Q: What is the target, and where does the binder sit?

A: It is a bacterial DinB-like domain-containing protein. A 68-residue minibinder lies against its helices and loops, on a site mixing charged and hydrophobic patches.

Q: Here is the target sequence: MKQMFIKEIIQQLENNQQVFKSLLMSKDEVAYLWRPDPKKWNLLEIVCHLLDEERDDFKTRVAHALNTPEEPLVPIDPEGWVEKRAYSTKNYDHMLFAFLEERKQSVVWLKSLADAKWDNELKHPELGNMSAKLFLTNWLAHDYLHIRQILRYNYHYLKQKTNLDLGYAGDW

And here is the starting binder: MSEEESARMRRILRRYRRLRRRYRAARADDDDDDDDDDDDDELIFFELFSALISNNLDAAERLLDRLR

This is the structural model for those sequences.
């Protein structure tokens, strides 16, 4: 049962590569630099975030829980990366391609972990126990939160670009 | 983690739990389930928890301040 559920999560992470590709490709500079409001990310920042979360959050957390659960977690600052890693200077298509390739490699890696101890836990003195399975599951949840964000972005950009009432289709 | 950092973490966790309860209560209203700001706030909550598990208390406080 638990190993079948793990395989299902990995399969959905794989499926989501094409979802992200379809939602994010074929954007010109106006589209990917637009902001729904001043406090929200544009698509360039979202794509850079997806890549850096893949490399430096989710893979790292899963590997940590599986292999070195007794070691303290390395601090990360994903919101701070927007400025510190200069997302605004990155090439959109390059970063999108890099994310899609990183996801492909993530899936290859996760499939190689068929016999891993997914119930391994790291213990946090204030937050309690967190398993490798918890981190993997939240990796997939994070995909869905960002897919929703990107869909809402694309909907509002369409509305702004056309200056048309989209209520015929439905309000977001 | 030092005793001062542990005390700071516990204060941050109390703020987090209070805000989380408030946001969940607001989402129980049917009219609020279509609010774009609520959807973005879930991503902030996700990043906040990521900062907390790695003991990045400065990042956690900045993220909490965005949720007001």
């Amino acid at each position: 049962m638990k190993q079948m559920f793990i395989k299902e999560i990995i399969q959905q992470l794989e499926n989501n590569q094409q979802v992200f590709k379809s939602l994010l490709m074929s954007k010109d500079e106006v589209a990917y630099l637009w902001r729904p409001d001043p406090k929200k990310w544009n698509l360039l920042e979202i794509v850079c975030h997806l890549l850096d979360e893949e490399r430096d959050d989710f893979k790292t957390r899963v590997a940590h829980a599986l292999n070195t659960p007794e070691e303290p977690l390395v601090p990360i600052d994903p919101e701070g990366w927007v400025e510190k890693r200069a997302y605004s200077t990155k090439n959109y298509d390059h970063m999108l391609f890099a994310f899609l390739e990183e996801r492909k490699q993530s899936v290859v890696w996760l499939k190689s972990l068929a016999d891993a101890k997914w119930d391994n836990e790291l213990k946090h003195p204030e937050l309690g126990n967190m398993s490798a399975k918890l981190f993997l599951t939240n990796w997939l949840a994070h995909d869905y939160l960002h897919i929703r964000q990107i869909l809402r972005y694309n909907y509002h950009y369409l509305k702004q670009k056309t200056n048309l009432d989209l209520g015929y289709a439905g309000d977001w | 983690m030092s005793e001062e950092e542990s005390a700071r973490m516990r204060r941050i966790l109390r703020r987090y739990r209070r805000l989380r309860r408030r946001y969940r209560a607001a989402r129980a209203d049917d009219d609020d389930d279509d609010d774009d700001d609520d959807d973005d706030d879930e991503l902030i909550f996700f990043e906040l928890f990521s900062a907390l598990i790695s003991n990045n208390l400065d990042a956690a406080e900045r993220l909490l301040d965005r949720l007001r």

How are substitutions judged?

A: Each step alters the binder and is compared with the parent, the best design so far. Structures and binding effects alike are computed, with none tested experimentally.

Q: In binder helix 2, Asp36 pairs with target Arg152, while Leu43 and Phe46 pack around target Leu145. What's p.Asp36Gly + p.Leu43Val + p.Phe46Ile likely to do to binding?

A: Likely diminish it. Gly36 loses the salt bridge, Val43 keeps only target His146, and Ile46 lets go of target Phe58 and Asn138. The smaller side chains probably cover the site less well, though none can be singled out.

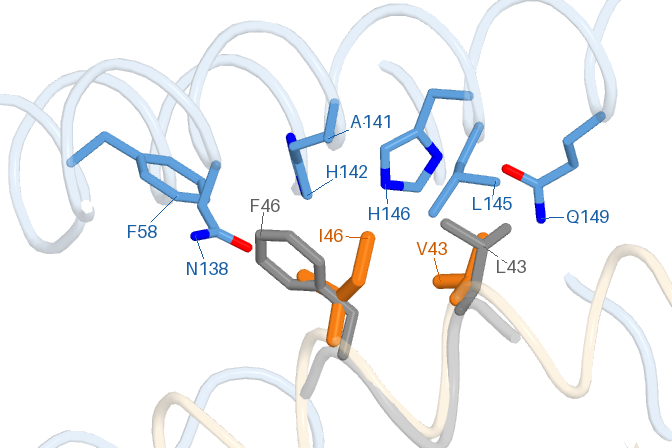
Binder p.Phe46Ile + p.Leu43Val near target Phe58, Leu145 and His146, with old side chains gray, new ones orange and target residues blue. These views use one predicted model apiece and draw its polar contacts as dashes; only those that persist from model to model count as bonds in the text.

Q: Binder Asp40 pairs with target Lys40, and Leu43 touches target Leu145, His146 and Gln149. What's the likely effect of p.Asp40Ala + p.Leu43Glu?

A: Likely a loss in binding. Ala40 makes no lasting contact, and Glu43 hydrogen-bonds to target His49 and His146. Those bonds may not repay the lost salt bridge and hydrophobic packing.

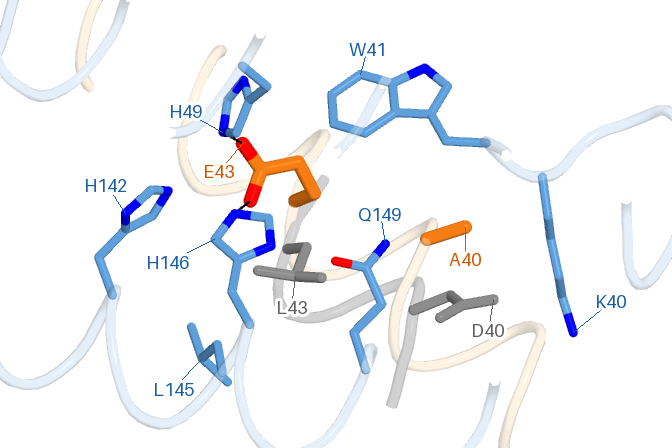
Binder p.Leu43Glu + p.Asp40Ala near target Lys40, His49 and His146.

Q: Arg10, in binder helix 1, pairs with target Glu126. If we also revisit Asp36 and Leu43, making p.Arg10Tyr + p.Asp36Tyr + p.Leu43Ile, do we lose affinity?

A: Yes, predicted affinity falls. Tyr10 disengages, Tyr36 lies against target Pro36, Lys40, Arg152 and His156, and Ile43 keeps leucine's partners. Losing the salt bridges plausibly outweighs the added packing.

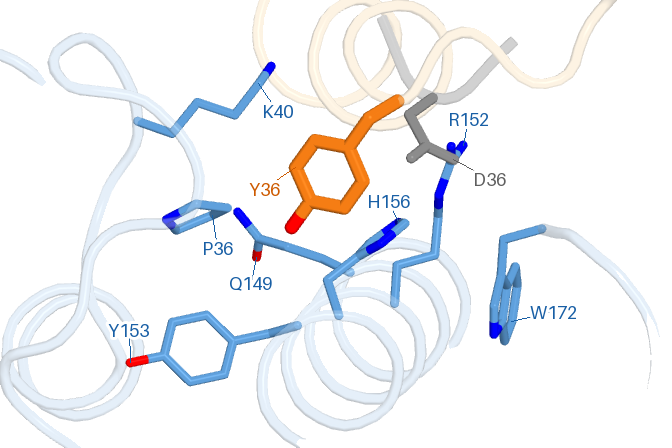
Binder p.Asp36Tyr near target Pro36, Lys40, Arg152 and His156.

Q: Binder Phe46 touches target Phe58, Asn138, His142 and Leu145; further along, Ile53 meets target Leu73, Leu127, Met130 and Phe135. What's p.Phe46Gln + p.Ile53Val likely to do to binding?

A: Likely nothing. Gln46 retains only target His142, while Val53 keeps its hydrophobic neighbors and adds a backbone hydrogen bond to target His124. The aromatic ring seems dispensable, unless other contacts compensate.

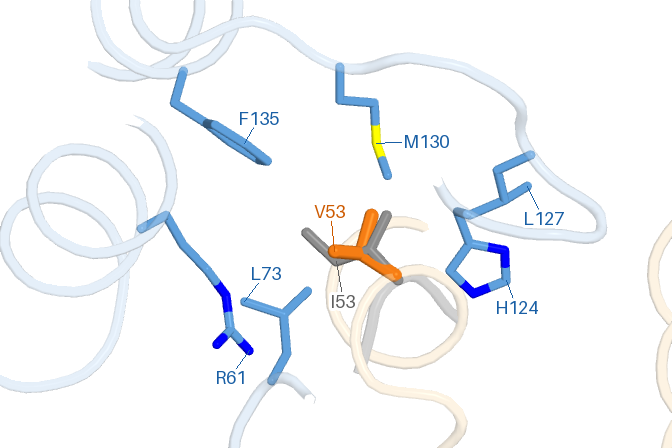
Binder p.Ile53Val near target Leu73, His124 and Phe135.

Q: Binder Asp39, in helix 2, forms salt bridges with target Arg148 and Arg152. What's the likely effect of p.Asp39Glu?

A: Likely no real change. Glu39 keeps both bridges and hydrogen-bonds to target Trp172. Charge appears to matter more here than length.

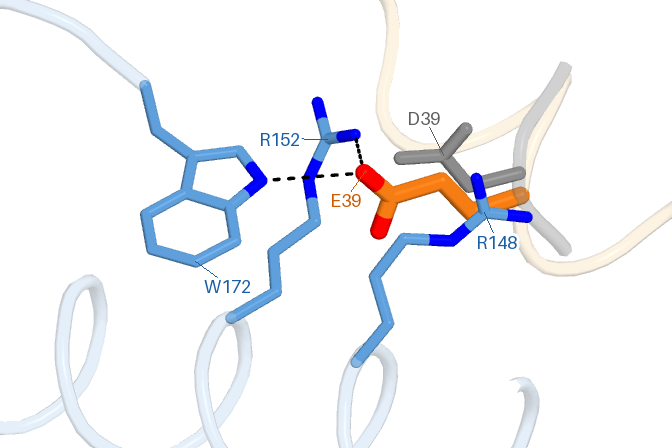
Binder p.Asp39Glu near target Arg148, Arg152 and Trp172.

Q: Binder Leu52, in helix 2, grazes target His124 and Leu127. If we make p.Leu52Met, do we lose affinity?

A: No, predicted affinity is kept. Met52 settles against target Leu127, but the position may be too peripheral for that to help.

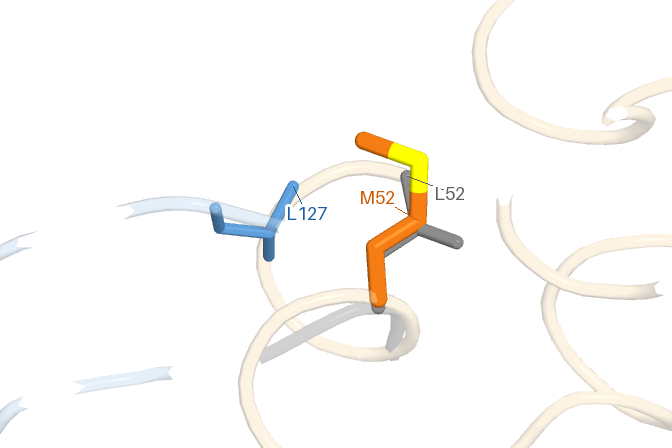
Binder p.Leu52Met beside target Leu127.

Q: Back to binder Ile53 in its hydrophobic patch: what's p.Ile53Val alone likely to do to binding?

A: Likely nothing. Val53 loses target Leu73 but holds Leu127, Met130 and Phe135, so the patch apparently tolerates a smaller branched residue.

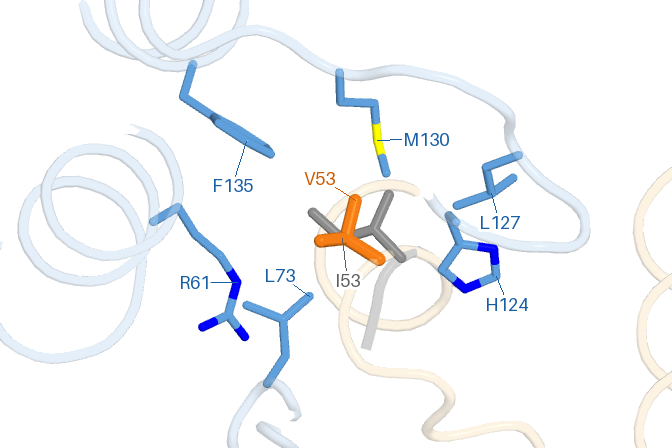
Binder p.Ile53Val near target Leu127, Met130 and Phe135.

Q: Binder Ser6, in helix 1, brushes target Glu126, and the binder's loop residue Asn56 hydrogen-bonds to the backbone of target Ile76. What's the likely effect of p.Ser6His + p.Asn56Lys?

A: Likely a loss in binding. His6 touches target Pro125 and hydrogen-bonds to Glu126, while Lys56 trades the backbone bond for contact with target Asp77. That trade may be the cost, but it isn't isolated.

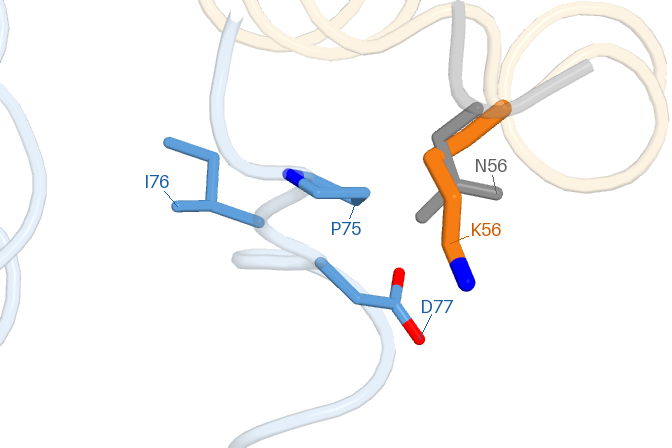
Binder p.Asn56Lys near target Ile76 and Asp77.

Q: Binder Ser6 only skims target Glu126, as Glu42 in helix 2 does target Leu145 and Arg148. If we make p.Ser6Arg + p.Glu42Asp, do we lose affinity?

A: No, we are predicted to gain it, and this becomes the parent. Arg6 forms a salt bridge with target Glu126, and Asp42 another with target Arg148. Either charge pair, or both, could explain the gain.

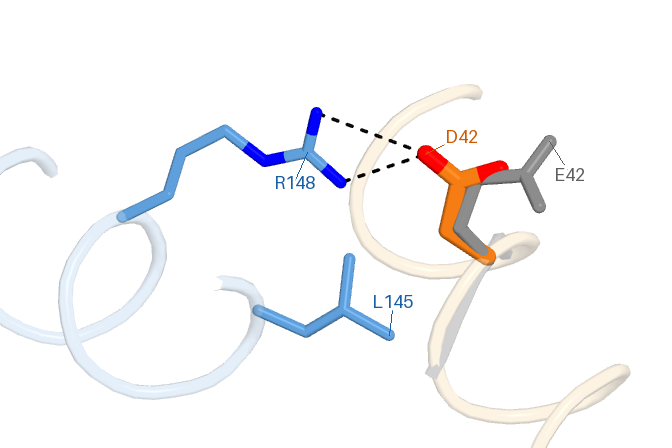
Binder p.Glu42Asp near target Leu145 and Arg148.

Q: Binder Arg10 pairs with target Glu126, and Asp37 in helix 2 now hardly reaches target Lys40. What's p.Arg10His + p.Asp37Gln likely to do to binding?

A: Likely nothing, so the parent stays. His10 hydrogen-bonds to target Glu126, and Gln37 has no stable partner. That bond, with binder Arg6 nearby, may cushion the lost salt bridge.

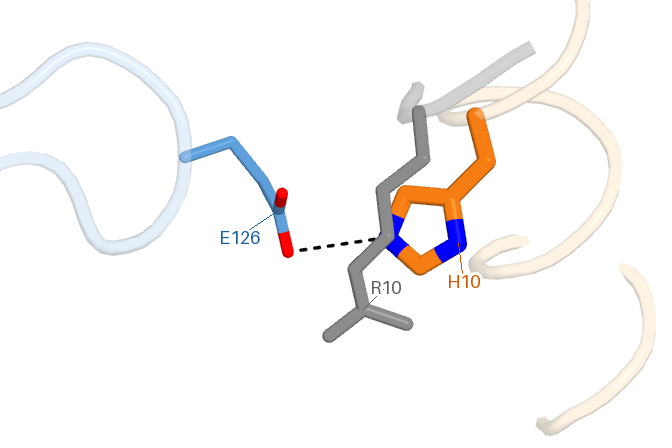
Binder p.Arg10His beside target Glu126.

Q: Binder Glu47, in helix 2, hydrogen-bonds to target His49 and sits by target Pro78 and Glu53. What's the likely effect of p.Glu47Met?

A: Likely a gain in binding, and it is carried forward. Met47 nestles against target Trp41, Pro78 and Glu79, and binder Leu43 also picks up Trp41. Methionine probably helps by removing repulsion from target Glu53 while offering a nonpolar surface to the nearby rings.

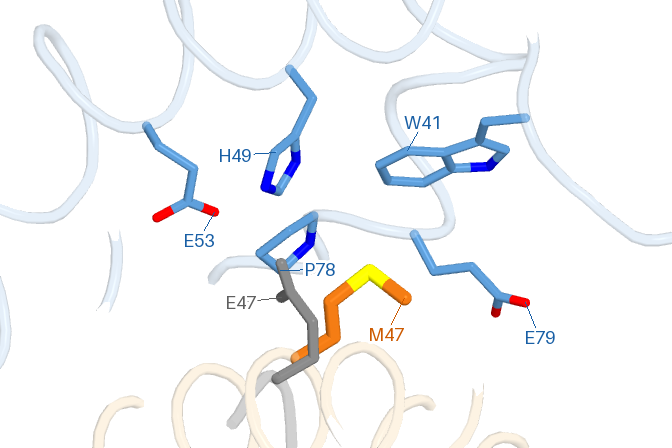
Binder p.Glu47Met near target Trp41, Glu53 and Pro78.

Q: Binder Met9 rests on target Glu126, the binder's loop residue Asp30 has no regular partner, and its Asp35 grazes target Arg152. If we make p.Met9His + p.Asp30Gly + p.Asp35Pro, do we lose affinity?

A: No, modeled affinity is kept, as is the parent. His9 touches target His124 and Glu126. Gly30 and Pro35 engage as little as their predecessors, which may explain the tolerance.

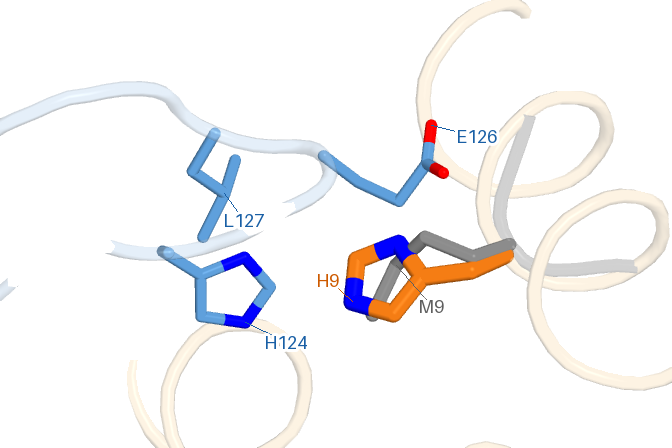
Binder p.Met9His near target His124 and Glu126.

Q: Binder Asp40 now leans on target Lys40, and Leu52 skims target His124 and Leu127. What's p.Asp40Val + p.Leu52Ala likely to do to binding?

A: Likely nothing, and neither is adopted. Both replacements keep those contacts, suggesting undemanding positions, although nearby binder residues lose contacts with target Arg61 and Met130.

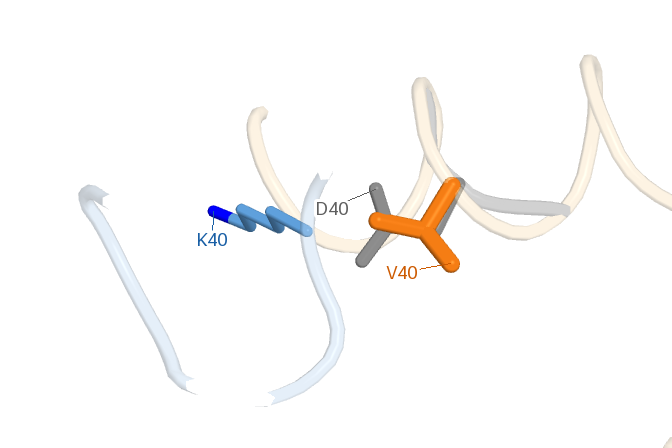
Binder p.Asp40Val beside target Lys40.

Q: Binder Arg10 pairs with target Glu126, and Leu43 lies against target Trp41. What's the likely effect of p.Arg10Tyr + p.Leu43Arg?

A: Likely a large loss in binding. Tyr10 swaps the salt bridge for a hydrogen bond, while Arg43 keeps Trp41 and pairs with target Glu79. Binder Ser50 and Ile53 both lose target Arg61, hinting that helix 2 is disturbed, but the contacts don't fully explain so large a drop.

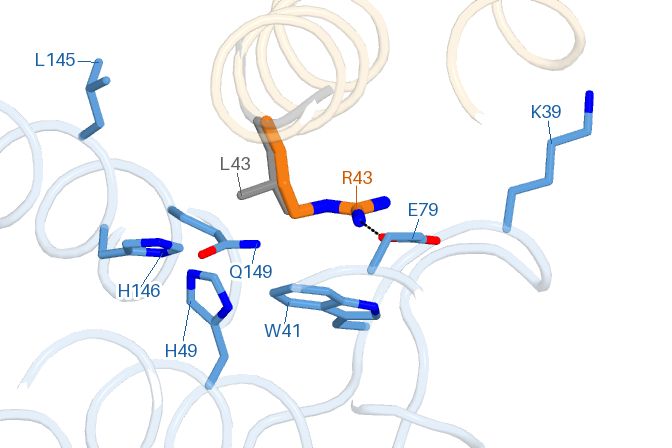
Binder p.Leu43Arg near target Trp41 and Glu79.

Q: In binder helix 2, Asp41 has no steady partner, Phe46 touches target Glu53, Phe58 and His142, and Ser54 meets target Pro75 and bonds to the Ile76 backbone. If we make p.Asp41Lys + p.Phe46Asn + p.Ser54Thr, do we lose affinity?

A: No, a gain is predicted, and all three enter the parent. Lys41 stays free, Asn46 touches target Leu145, and Thr54 keeps the hydrogen bond while packing against target Leu73, Pro75 and Ile76. Threonine's extra methyl plausibly improves the fit, though the credit can't be divided.

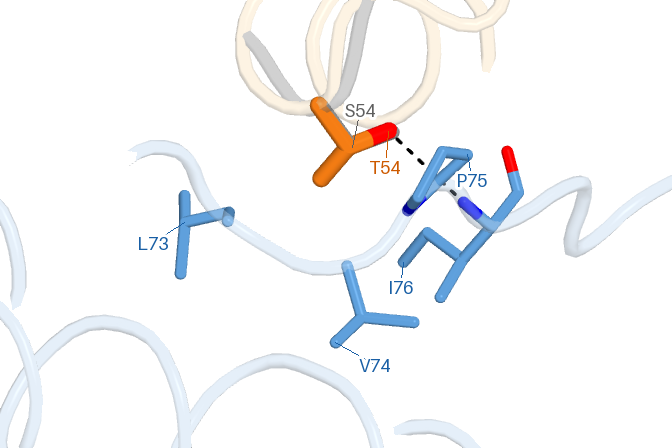
Binder p.Ser54Thr near target Leu73, Pro75 and Ile76.

Q: In binder helix 1, Arg6 and Arg10 pair with target Glu126, while Arg27 sits near the like-charged target Arg148. What's p.Arg6Met + p.Arg10Ile + p.Arg27Phe likely to do to binding?

A: Likely diminish it. Met6 and Ile10 scarcely reach Glu126, and Phe27 makes no lasting contact. Relieving the repulsion probably cannot offset the lost salt bridges.

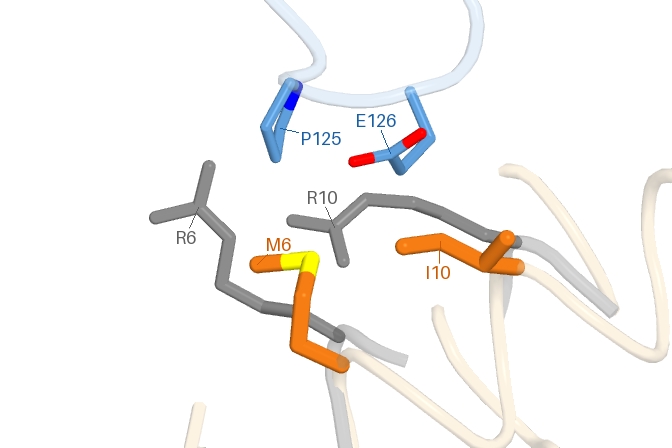
Binder p.Arg10Ile + p.Arg6Met near target Pro125 and Glu126.

Q: Binder Ser2 is in a loop without a target partner, Asn46 touches target Leu145, and Met47 meets target Trp41, His49, Pro78 and Glu79. What's the likely effect of p.Ser2Thr + p.Asn46His + p.Met47Lys?

A: Likely a loss in binding. Thr2 stays free, His46 hydrogen-bonds to target Glu53 and Asp57, and Lys47 keeps methionine's neighbors while pairing with Glu79. Burying these polar groups may cost more than their new bonds return.

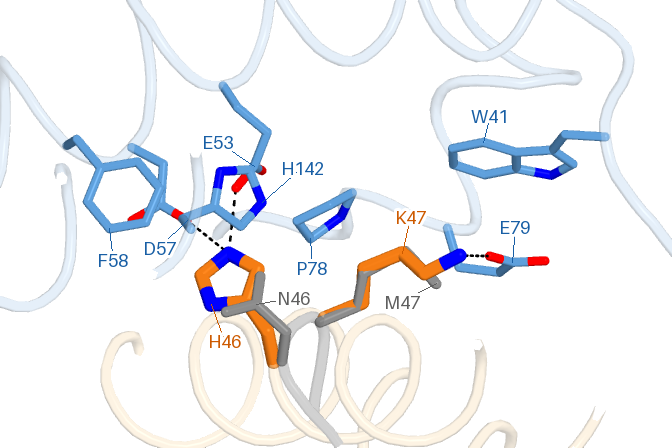
Binder p.Met47Lys + p.Asn46His near target Trp41, Glu53, Asp57 and Glu79.

Q: Which design comes out best overall?

A: The one carrying p.Ser6Arg + p.Asp41Lys + p.Glu42Asp + p.Phe46Asn + p.Glu47Met + p.Ser54Thr. It is predicted to bind far better than the start, with a confidently modeled interface.

Its sequence is: MSEEERARMRRILRRYRRLRRRYRAARADDDDDDDDDDDDKDLIFNMLFSALITNNLDAAERLLDRLR

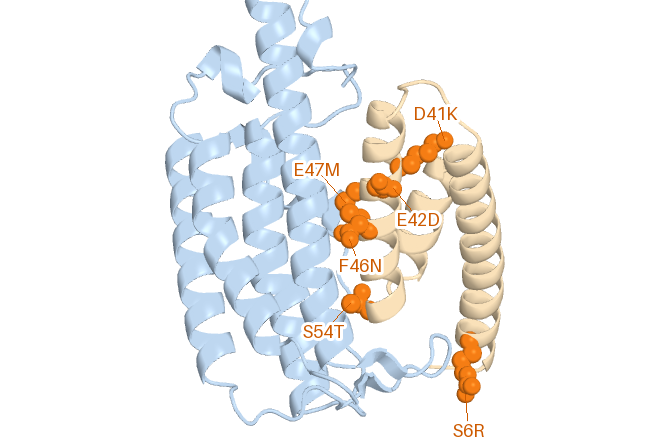
The final complex, with the target pale blue, the binder pale orange and side chains that differ from the start as orange spheres.

Q: So what does this target want from a binder?

A: The predictions favor a hydrophobic center flanked by matched charges. Binder helix 2 carries the center: Leu43 and Met47 on target Trp41, isoleucine or valine at 53 against target Leu127 and Met130, and Ser50 hydrogen-bonding to target Asp57 and Arg61. Binder Thr54 and Asn56 supply hydrogen bonds to the backbone of target Ile76. Of the gains, only methionine at 47 is shown by a lone substitution.

On the flanks, the models favor acidic binder residues at 39 and 42, facing the target's Arg148 and Arg152 patch, and arginines at 6 and 10, facing target Glu126. Binder position 52 is permissive, and 46 need not be aromatic.

They argue against a charge at binder position 47, stripping the salt bridges to target Glu126, and replacing binder Leu43, Asp36 or Asn56, although most of those warnings rest on combined substitutions.